# Designing a minibinder against a FeoA domain, substitution by substitution

The target is a FeoA domain-containing protein from Chloroflexota, a member of a family associated with ferrous iron transport. The sequence may cover just one domain. The site is a patch of β-strands and adjoining loops that mixes hydrophobic and charged side chains.

Target: MTPPESGKIPASLRRAIETAPQQPLDAIVRVRSADDETQSRLEAAGLTVRYRLNLVPQFVVTGPGQALLSLADAEWLVGVEVDRSVHTWQ

Starting binder, 87 residues: SAYENALKGMSAKEMRADPNKVVDYFAYVAYSQGNPYAQRIIRIVAKILDPGKKAVVSRRRMRILRRLARNNAQLRRAVRDLEKLLP

The predicted pose of the binder on its target:
């Protein structure tokens, strides 16, 4: 049984974040519009916006995985891809 | 568009002064060329531009980026321009 299919935060990513919710992650957040309001919402959730992309509506961010989870139901969120290469032997 | 010339002729100094433009250009070219690794390319370019551990880690990331970009002429050229950041 999967939660409602947002497709925004895959179940495997959610489980990984729940294991270490404070662990900083690098991610690309795909959004409906890469505007000031969306950037403010990302920052308010605890993410640092490293780059705001104008040619495609995306933000390059870093921050704790729990901040990404807190945005899972946001209507402006299209998808999240996280870089999980830091500890592959675990 | 004006962005299709973003890295042409940019020096390493210019790229460091405006890293957002560099990342944005890679994203634009990767998506416009239909590269299946566009999101990974964006992440790797962003990490290469990160001021942290730049020498050893950046060389490894550049090798990965070069491999991901090998099938797209514009991406290969952008990578070559980005290599100016490394000695």
């Amino acid at each position: 049984m999967t939660p409602p299919e947002s497709g925004k935060i895959p179940a495997s990513l959610r489980r990984a974040i729940e294991t270490a919710p404070q662990q900083p992650l690098d991610a690309i957040v795909r959004v409906r519009s890469a505007d000031d309001e969306t950037q403010s919402r990302l920052e308010a959730a605890g993410l640092t916006v490293r780059y705001r992309l104008n040619l495609v509506p995306q933000f390059v961010v870093t921050g704790p995985g729990q901040a990404l989870l807190s945005l899972a139901d946001a209507e402006w969120l299209v998808g999240v891809e996280v870089d999980r290469s830091v500890h592959t032997w675990q | 568009s004006a962005y299709e010339n973003a890295l042409k002729g940019m020096s390493a100094k210019e790229m460091r002064a405006d890293p957002n433009k560099v990342v944005d250009y890679f994203a634009y070219v990767a998506y416009s060329q239909g590269n299946p690794y566009a999101q990974r390319i964006i992440r790797i370019v962003a990490k290469i531009l990160d001021p942290g551990k730049k020498a050893v880690v950046s060389r490894r990331r550049m090798r990965i980026l070069r491999r991901l970009a090998r099938n797209n002429a514009q991406l290969r050229r952008a990578v070559r321009d980005l290599e100016k950041l490394l000695p």

All structures and outcomes here are computed, with no affinity measurements behind them. Each variant is built on the incumbent, the best design so far, and compared with it. Substitutions are always in the binder, and target residues are identified as such.

## 1. Tyr28Arg, Ile42Lys, Asp50Met

Predicted affinity decreases sharply with Tyr28Arg, Ile42Lys and Asp50Met. In the incumbent, Tyr28 in helix 2 rests on target Leu55, Ile42 in helix 3 on target Ile28 and Leu53, and loop residue Asp50 pairs with target Arg50. The variant has no reliable pose. Placing charges against hydrocarbon while removing a salt bridge plausibly hurts, but the effects cannot be separated.

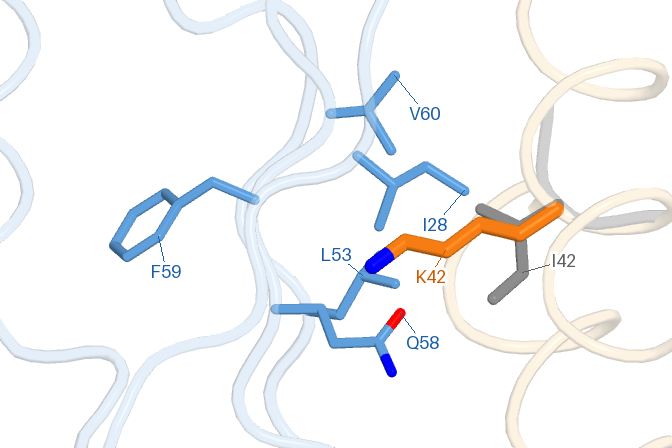
Ile42Lys laid onto the earlier pose near target Ile28 and Leu53, with the old side chain gray, the new one orange and target residues blue. Each close-up shows one of several predicted models, with close polar atoms joined by dashes; the description keeps to bonds found in a majority of the models.

## 2. Lys47His

Lys47His leaves predicted affinity about the same, so the incumbent stays. Lys47 in helix 3 forms salt bridges with target Asp26 and Asp83, which the shorter, mostly neutral histidine only grazes. Those bridges appear dispensable here.

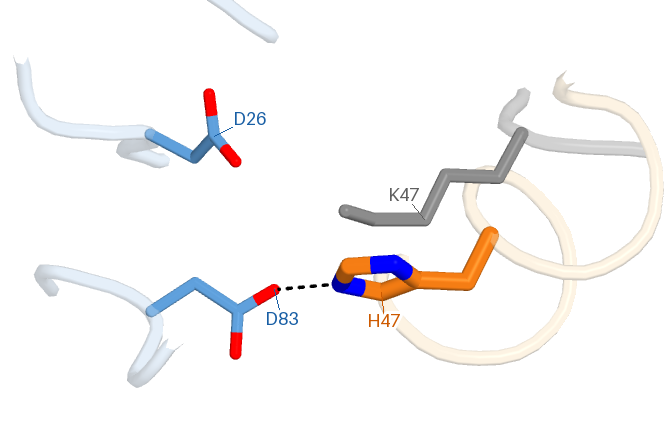
Lys47His with target Asp26 and Asp83.

## 3. Asn20Tyr, Val23Ile, Tyr28Met

The variant with Asn20Tyr, Val23Ile and Tyr28Met is expected to be a much weaker binder. In helix 2, Asn20 touches target Tyr51 and hydrogen-bonds to the backbone of target Arg52, while Val23 sits against target Tyr51 and Leu53. Extra bulk there, or losing the Tyr28 ring from target Leu55, may be responsible, but no dependable pose emerges to show which.

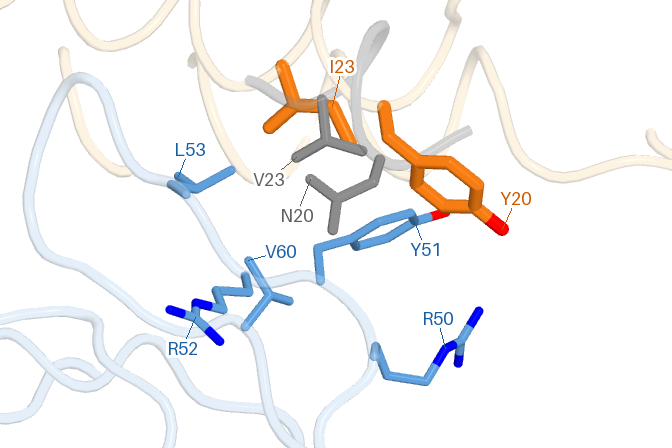
Asn20Tyr and Val23Ile near target Tyr51, Arg52 and Leu53.

## 4. Pro19Leu

Predicted affinity is lower with Pro19Leu. Pro19, early in helix 2, lies against target Tyr51, and the variant cannot be placed with confidence. Proline's compact, rigid ring may suit that aromatic surface better than leucine.

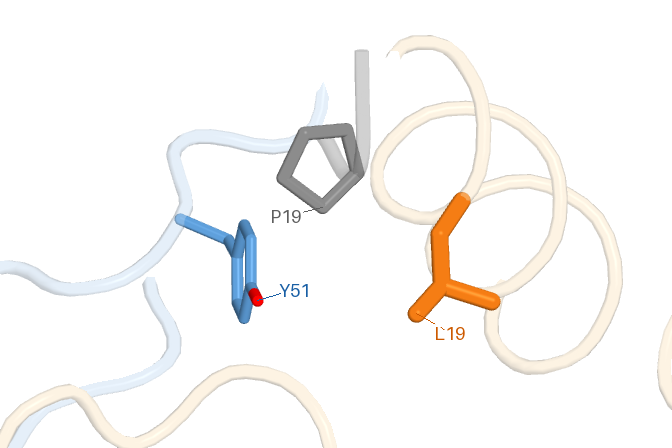
Pro19Leu laid onto the earlier pose beside target Tyr51.

## 5. Ile42Asn

Ile42Asn makes little difference to predicted affinity and is not kept. Asparagine still touches target Ile28 and trades contact with target Leu53 for a hydrogen bond to target Gln58. Binder Arg43 also loses its salt bridge with target Glu81. The gains and losses may roughly cancel.

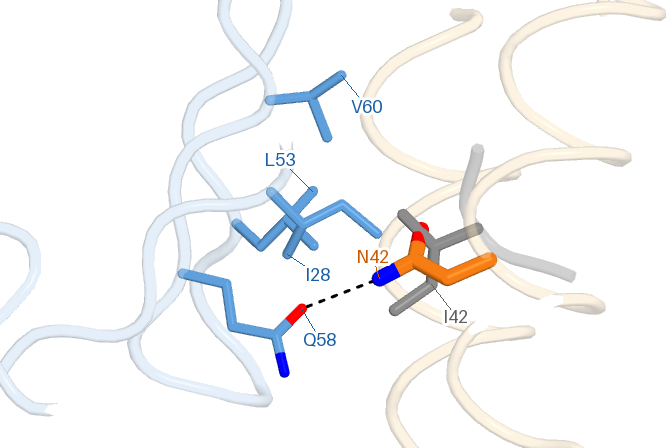
Ile42Asn with target Ile28, Leu53 and Gln58.

## 6. Tyr31Glu

With Tyr31Glu, predicted affinity increases, making this the new incumbent. Tyr31 in helix 2 lies against target Val56 and Gln58 and hydrogen-bonds to the latter. Glutamate keeps that bond and adds a salt bridge with target Arg30, the likely source of the gain. Nearby, binder Gln39 picks up target Ile28 while Ile42 leaves target Leu53.

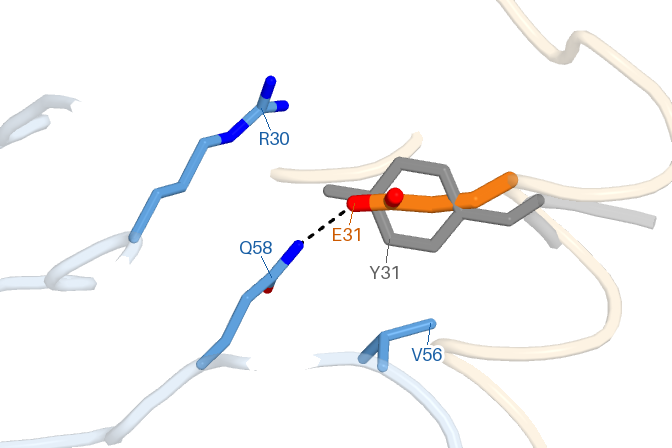
Tyr31Glu with target Arg30, Val56 and Gln58.

## 7. Val23Ile

Val23Ile alone lowers predicted affinity. Both side chains touch target Tyr51 and Leu53, so the contacts offer no explanation. The space may simply be too snug for an extra carbon.

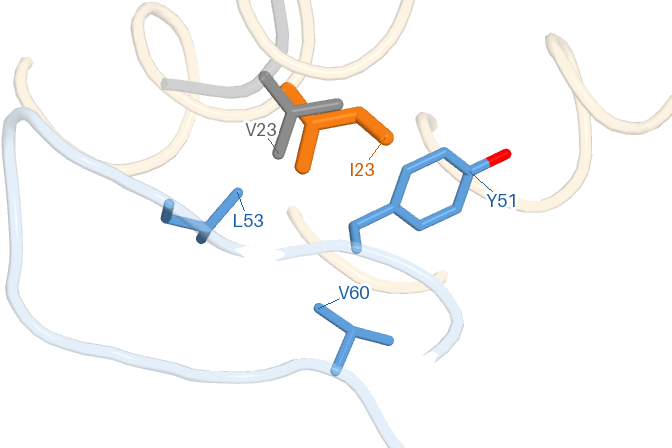
Val23Ile with target Tyr51 and Leu53.

## 8. Ile42Gln

Predicted affinity is far lower with Ile42Gln. The incumbent's isoleucine rests on target Ile28, whereas the variant yields no trustworthy pose. Polarity alone is a poor explanation, since asparagine is tolerated in variant 5. Glutamine's length may matter, as may the Glu31 now present.

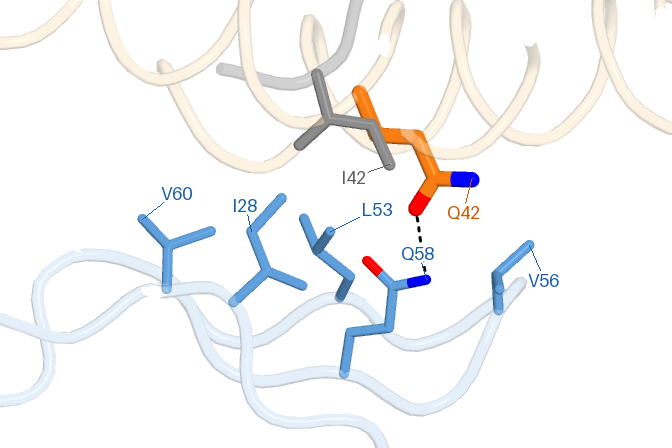
Ile42Gln near target Ile28, Leu53 and Gln58.

## 9. Arg43Met

Arg43Met is expected to give a stronger binder and is carried forward. In the incumbent, Arg43 in helix 3 touches target Ile28 and forms a salt bridge with target Asp83. Methionine gives up the bridge, still touches both residues, and spreads onto target Asp26, Ala27 and Val60. Despite the surrounding acids, this spot seems to reward nonpolar packing over charge pairing.

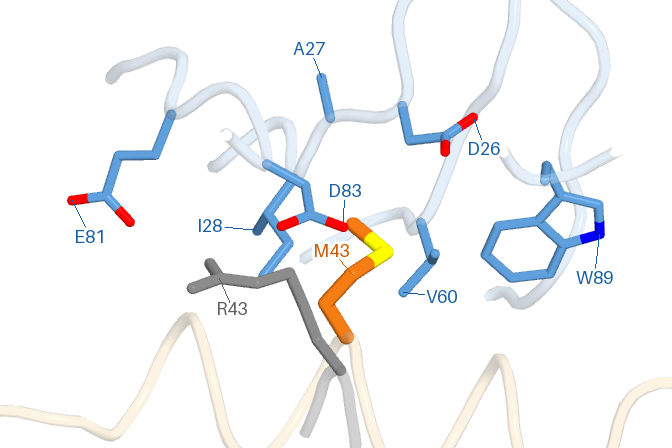
Arg43Met with target Asp26, Ala27, Ile28, Val60 and Asp83.

## 10. Glu31Lys, Asp50Asn, Arg61Glu

Together, Glu31Lys, Asp50Asn and Arg61Glu decrease predicted affinity. Lys31 keeps contact with target Val56 but loses the bonds to target Arg30 and Gln58. Asn50 gains a hydrogen bond to target Arg50, and position 61 in helix 4 stays off the interface.

Elsewhere, Gln39 bonds to target Gln58, Met43 slips off target Asp26 and Val60, and Lys47 loses its bridge to target Asp26. Putting a positive charge near target Arg30 is the likeliest cause, though it is not tested alone.

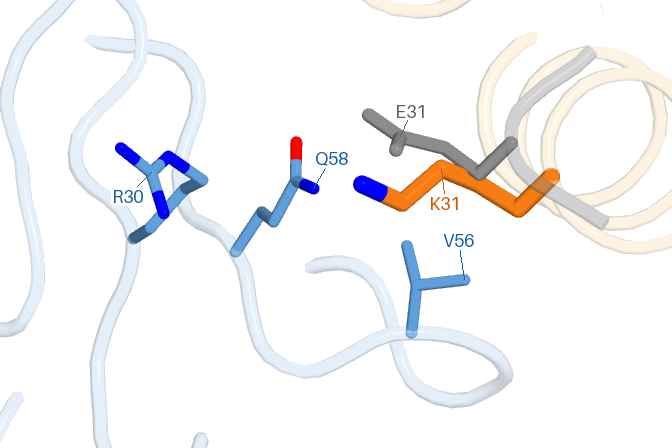
Glu31Lys with target Arg30, Val56 and Gln58.

## 11. Tyr28Phe, Asp50Glu, Arg60Leu

Predicted affinity decreases steeply with Tyr28Phe, Asp50Glu and Arg60Leu. Phe28 still covers target Leu55, Glu50 forms a salt bridge with target Arg50 where aspartate was barely in reach, and position 60 has no lasting contact. Binder Asp24 loses packing with target Asn54, and Met43 with target Ala27. These modest shifts do not account for so large a drop.

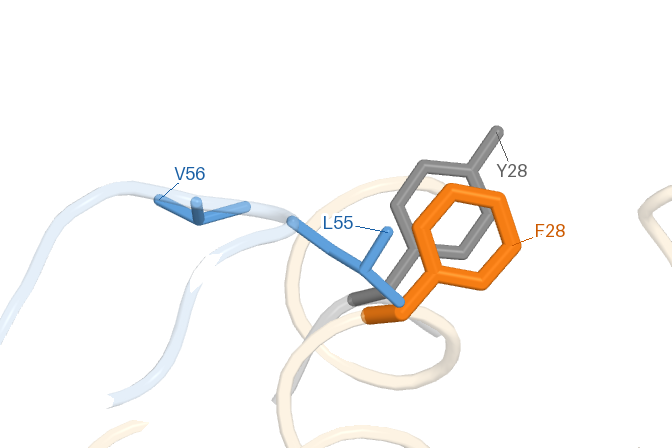
Tyr28Phe with target Leu55 and Val56.

## 12. Lys47Val

Lys47Val is expected to be a weaker binder. Valine loses the salt bridges to target Asp26 and Asp83 and makes no stable contact. Histidine is tolerated without those bridges in an earlier incumbent, so valine's short, nonpolar, β-branched side chain may be part of the problem.

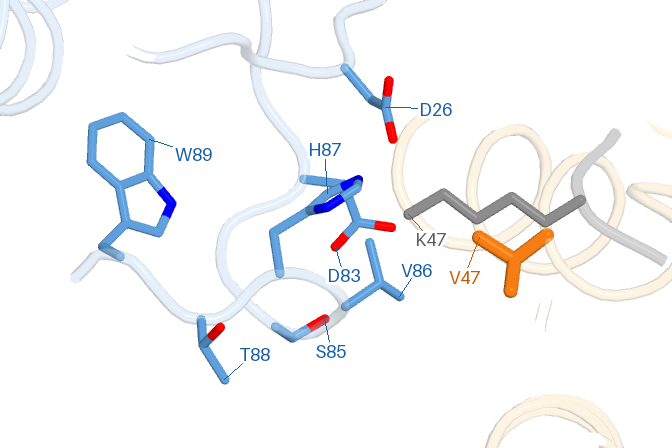
Lys47Val near target Asp26 and Asp83.

## 13. Arg60Asn

Predicted affinity is essentially unchanged by Arg60Asn, which is not adopted. Neither side chain at this helix 4 position engages the target consistently.

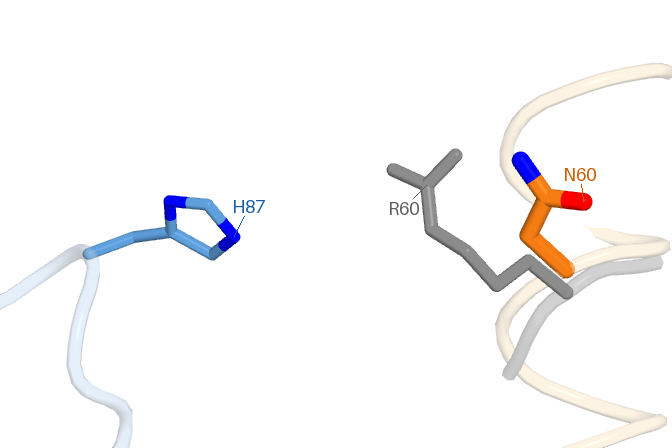
Arg60Asn with target His87.

## 14. Arg60Thr

Arg60Thr holds predicted affinity level, and the incumbent stands. Threonine also makes no lasting contact, suggesting that position 60 contributes little directly.

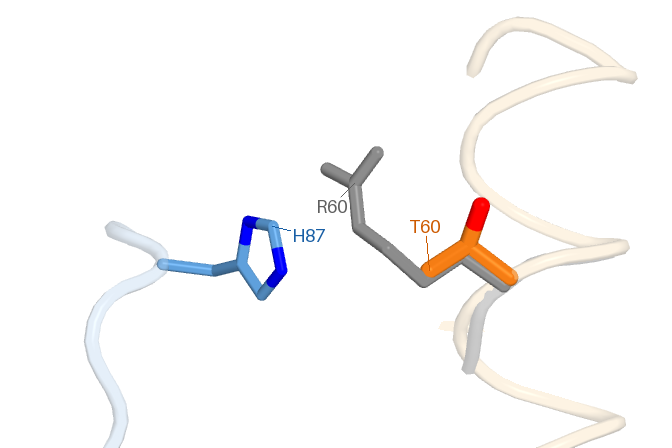
Arg60Thr with target His87.

## 15. Ala46Asp

With Ala46Asp, predicted affinity stays about where it is, so alanine remains. Ala46 in helix 3 touches target Tyr51. Aspartate keeps that contact and adds a hydrogen bond to it, plus a salt bridge with target Arg50. The cost of stripping water from the carboxylate may offset the new bonds.

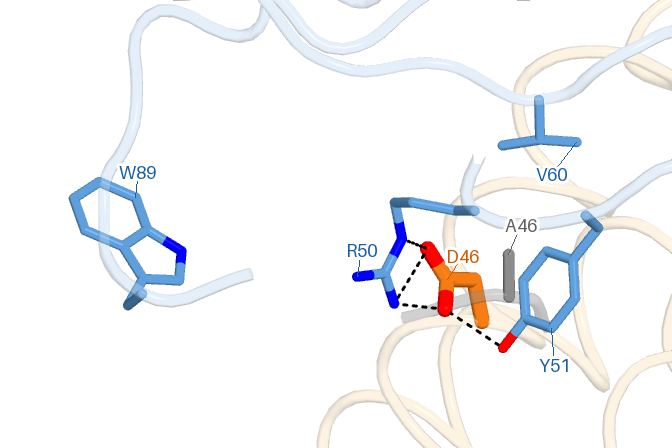
Ala46Asp with target Arg50 and Tyr51.

## 16. Tyr3Glu, Met43Phe, Val56Arg

Predicted affinity is higher with Tyr3Glu, Met43Phe and Val56Arg, and all three join the incumbent. Glu3, in the N-terminal loop, touches target Leu55 as tyrosine does. Phe43 keeps target Asp26, Ala27, Ile28 and Asp83 and exchanges target Val60 for Val82. Binder position 56 in helix 4 stays clear of the target, and Glu31 loses contact with target Val56. A broad ring on the strand surface could explain the gain, but no substitution is isolated.

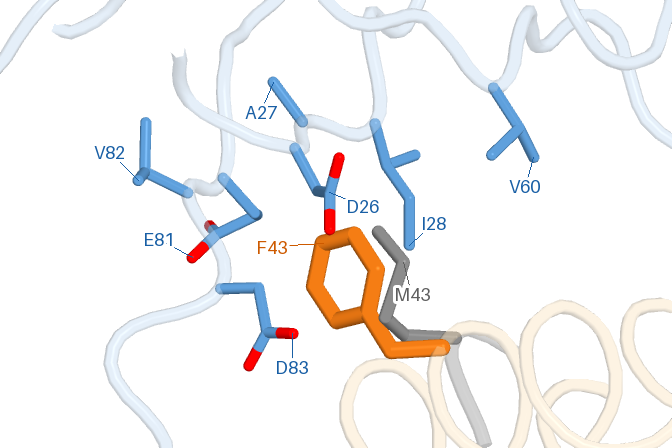
Met43Phe with target Asp26, Ala27, Ile28, Val82 and Asp83.

## 17. Ala27Leu, Glu31Ser, Arg40Asn

Ala27Leu, Glu31Ser and Arg40Asn lower predicted affinity greatly. Leu27 in helix 2 presses on target Leu53 and Val56, which alanine only brushes. Ser31 loses the bonds to target Arg30 and Gln58. Asn40 in helix 3 grazes target Ser85, and Gln39 gains a hydrogen bond to target Glu81. Losing Glu31 is a likely contributor, though crowding by leucine is also possible.

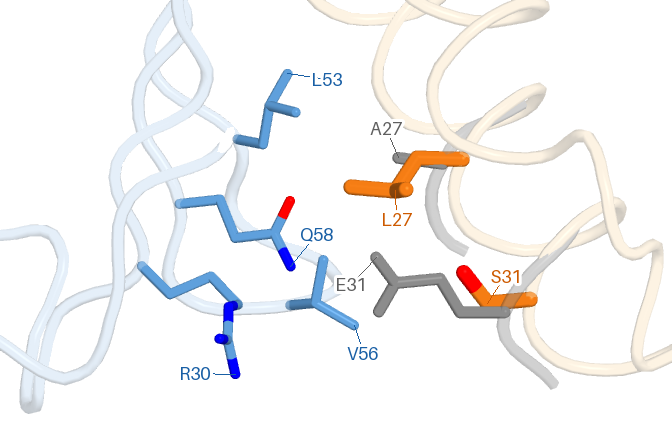
Ala27Leu and Glu31Ser with target Arg30, Leu53, Val56 and Gln58.

## 18. Glu3Lys, Glu31Tyr, Phe43Arg

The combination of Glu3Lys, Glu31Tyr and Phe43Arg is expected to be a far weaker binder. Lys3 leaves target Leu55. Tyr31 touches target Val56 and bonds to target Gln58 but cannot form the salt bridge with target Arg30. Arg43 retains only target Ile28 and Asp83. Returning positions 31 and 43 to their starting residues hurts as variants 6 and 9 would suggest, although the share due to Lys3 is unknown.

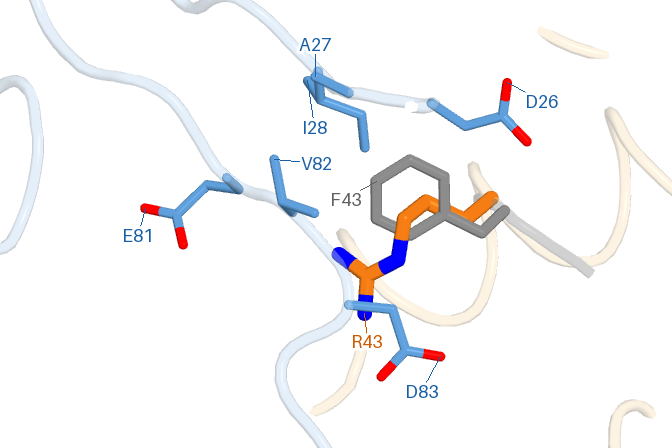
Phe43Arg with target Asp26, Ala27, Ile28, Val82 and Asp83.

## What the target wants

The best design is variant 16, which differs from the start by Tyr3Glu, Tyr31Glu, Arg43Phe and Val56Arg. Its predicted affinity is much higher than the starting binder's, and its interface is modelled with confidence.

Final binder: SAEENALKGMSAKEMRADPNKVVDYFAYVAESQGNPYAQRIIFIVAKILDPGKKARVSRRRMRILRRLARNNAQLRRAVRDLEKLLP

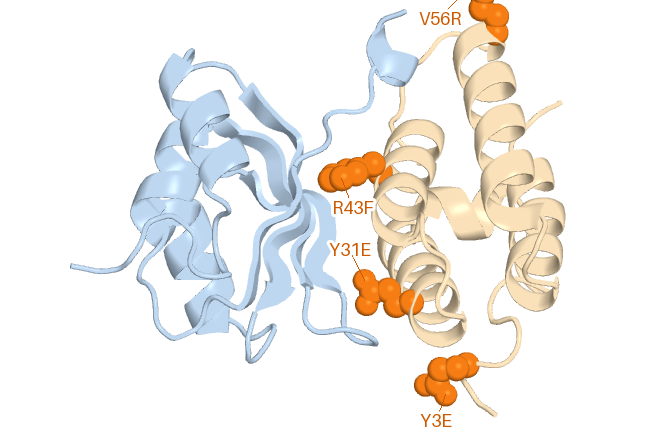
The final complex, with the target pale blue, the binder pale orange and side chains that differ from the start shown as orange spheres.

The predictions favor an interface carried by helices 2 and 3. The clearest preferences are for glutamate at binder position 31, reaching target Arg30 and Gln58, and a large nonpolar side chain at 43, methionine or phenylalanine, over target Ala27 and Ile28.

They also favor keeping compact Pro19 and Val23 against target Tyr51, Ile42 on target Ile28, and Lys47 near target Asp83, although Asn42 and His47 are tolerated. Asn20 and Asp24 bond to the target backbone at Arg52, Asn54 and Leu55, and Tyr28 covers target Leu55, but none of the three is tested alone.

The substitutions to avoid are leucine at 19, isoleucine at 23, glutamine at 42, valine at 47, arginine at 43, and probably any that removes the acid at 31. Adding a salt bridge to target Arg50 brings no predicted gain in either variant that does so.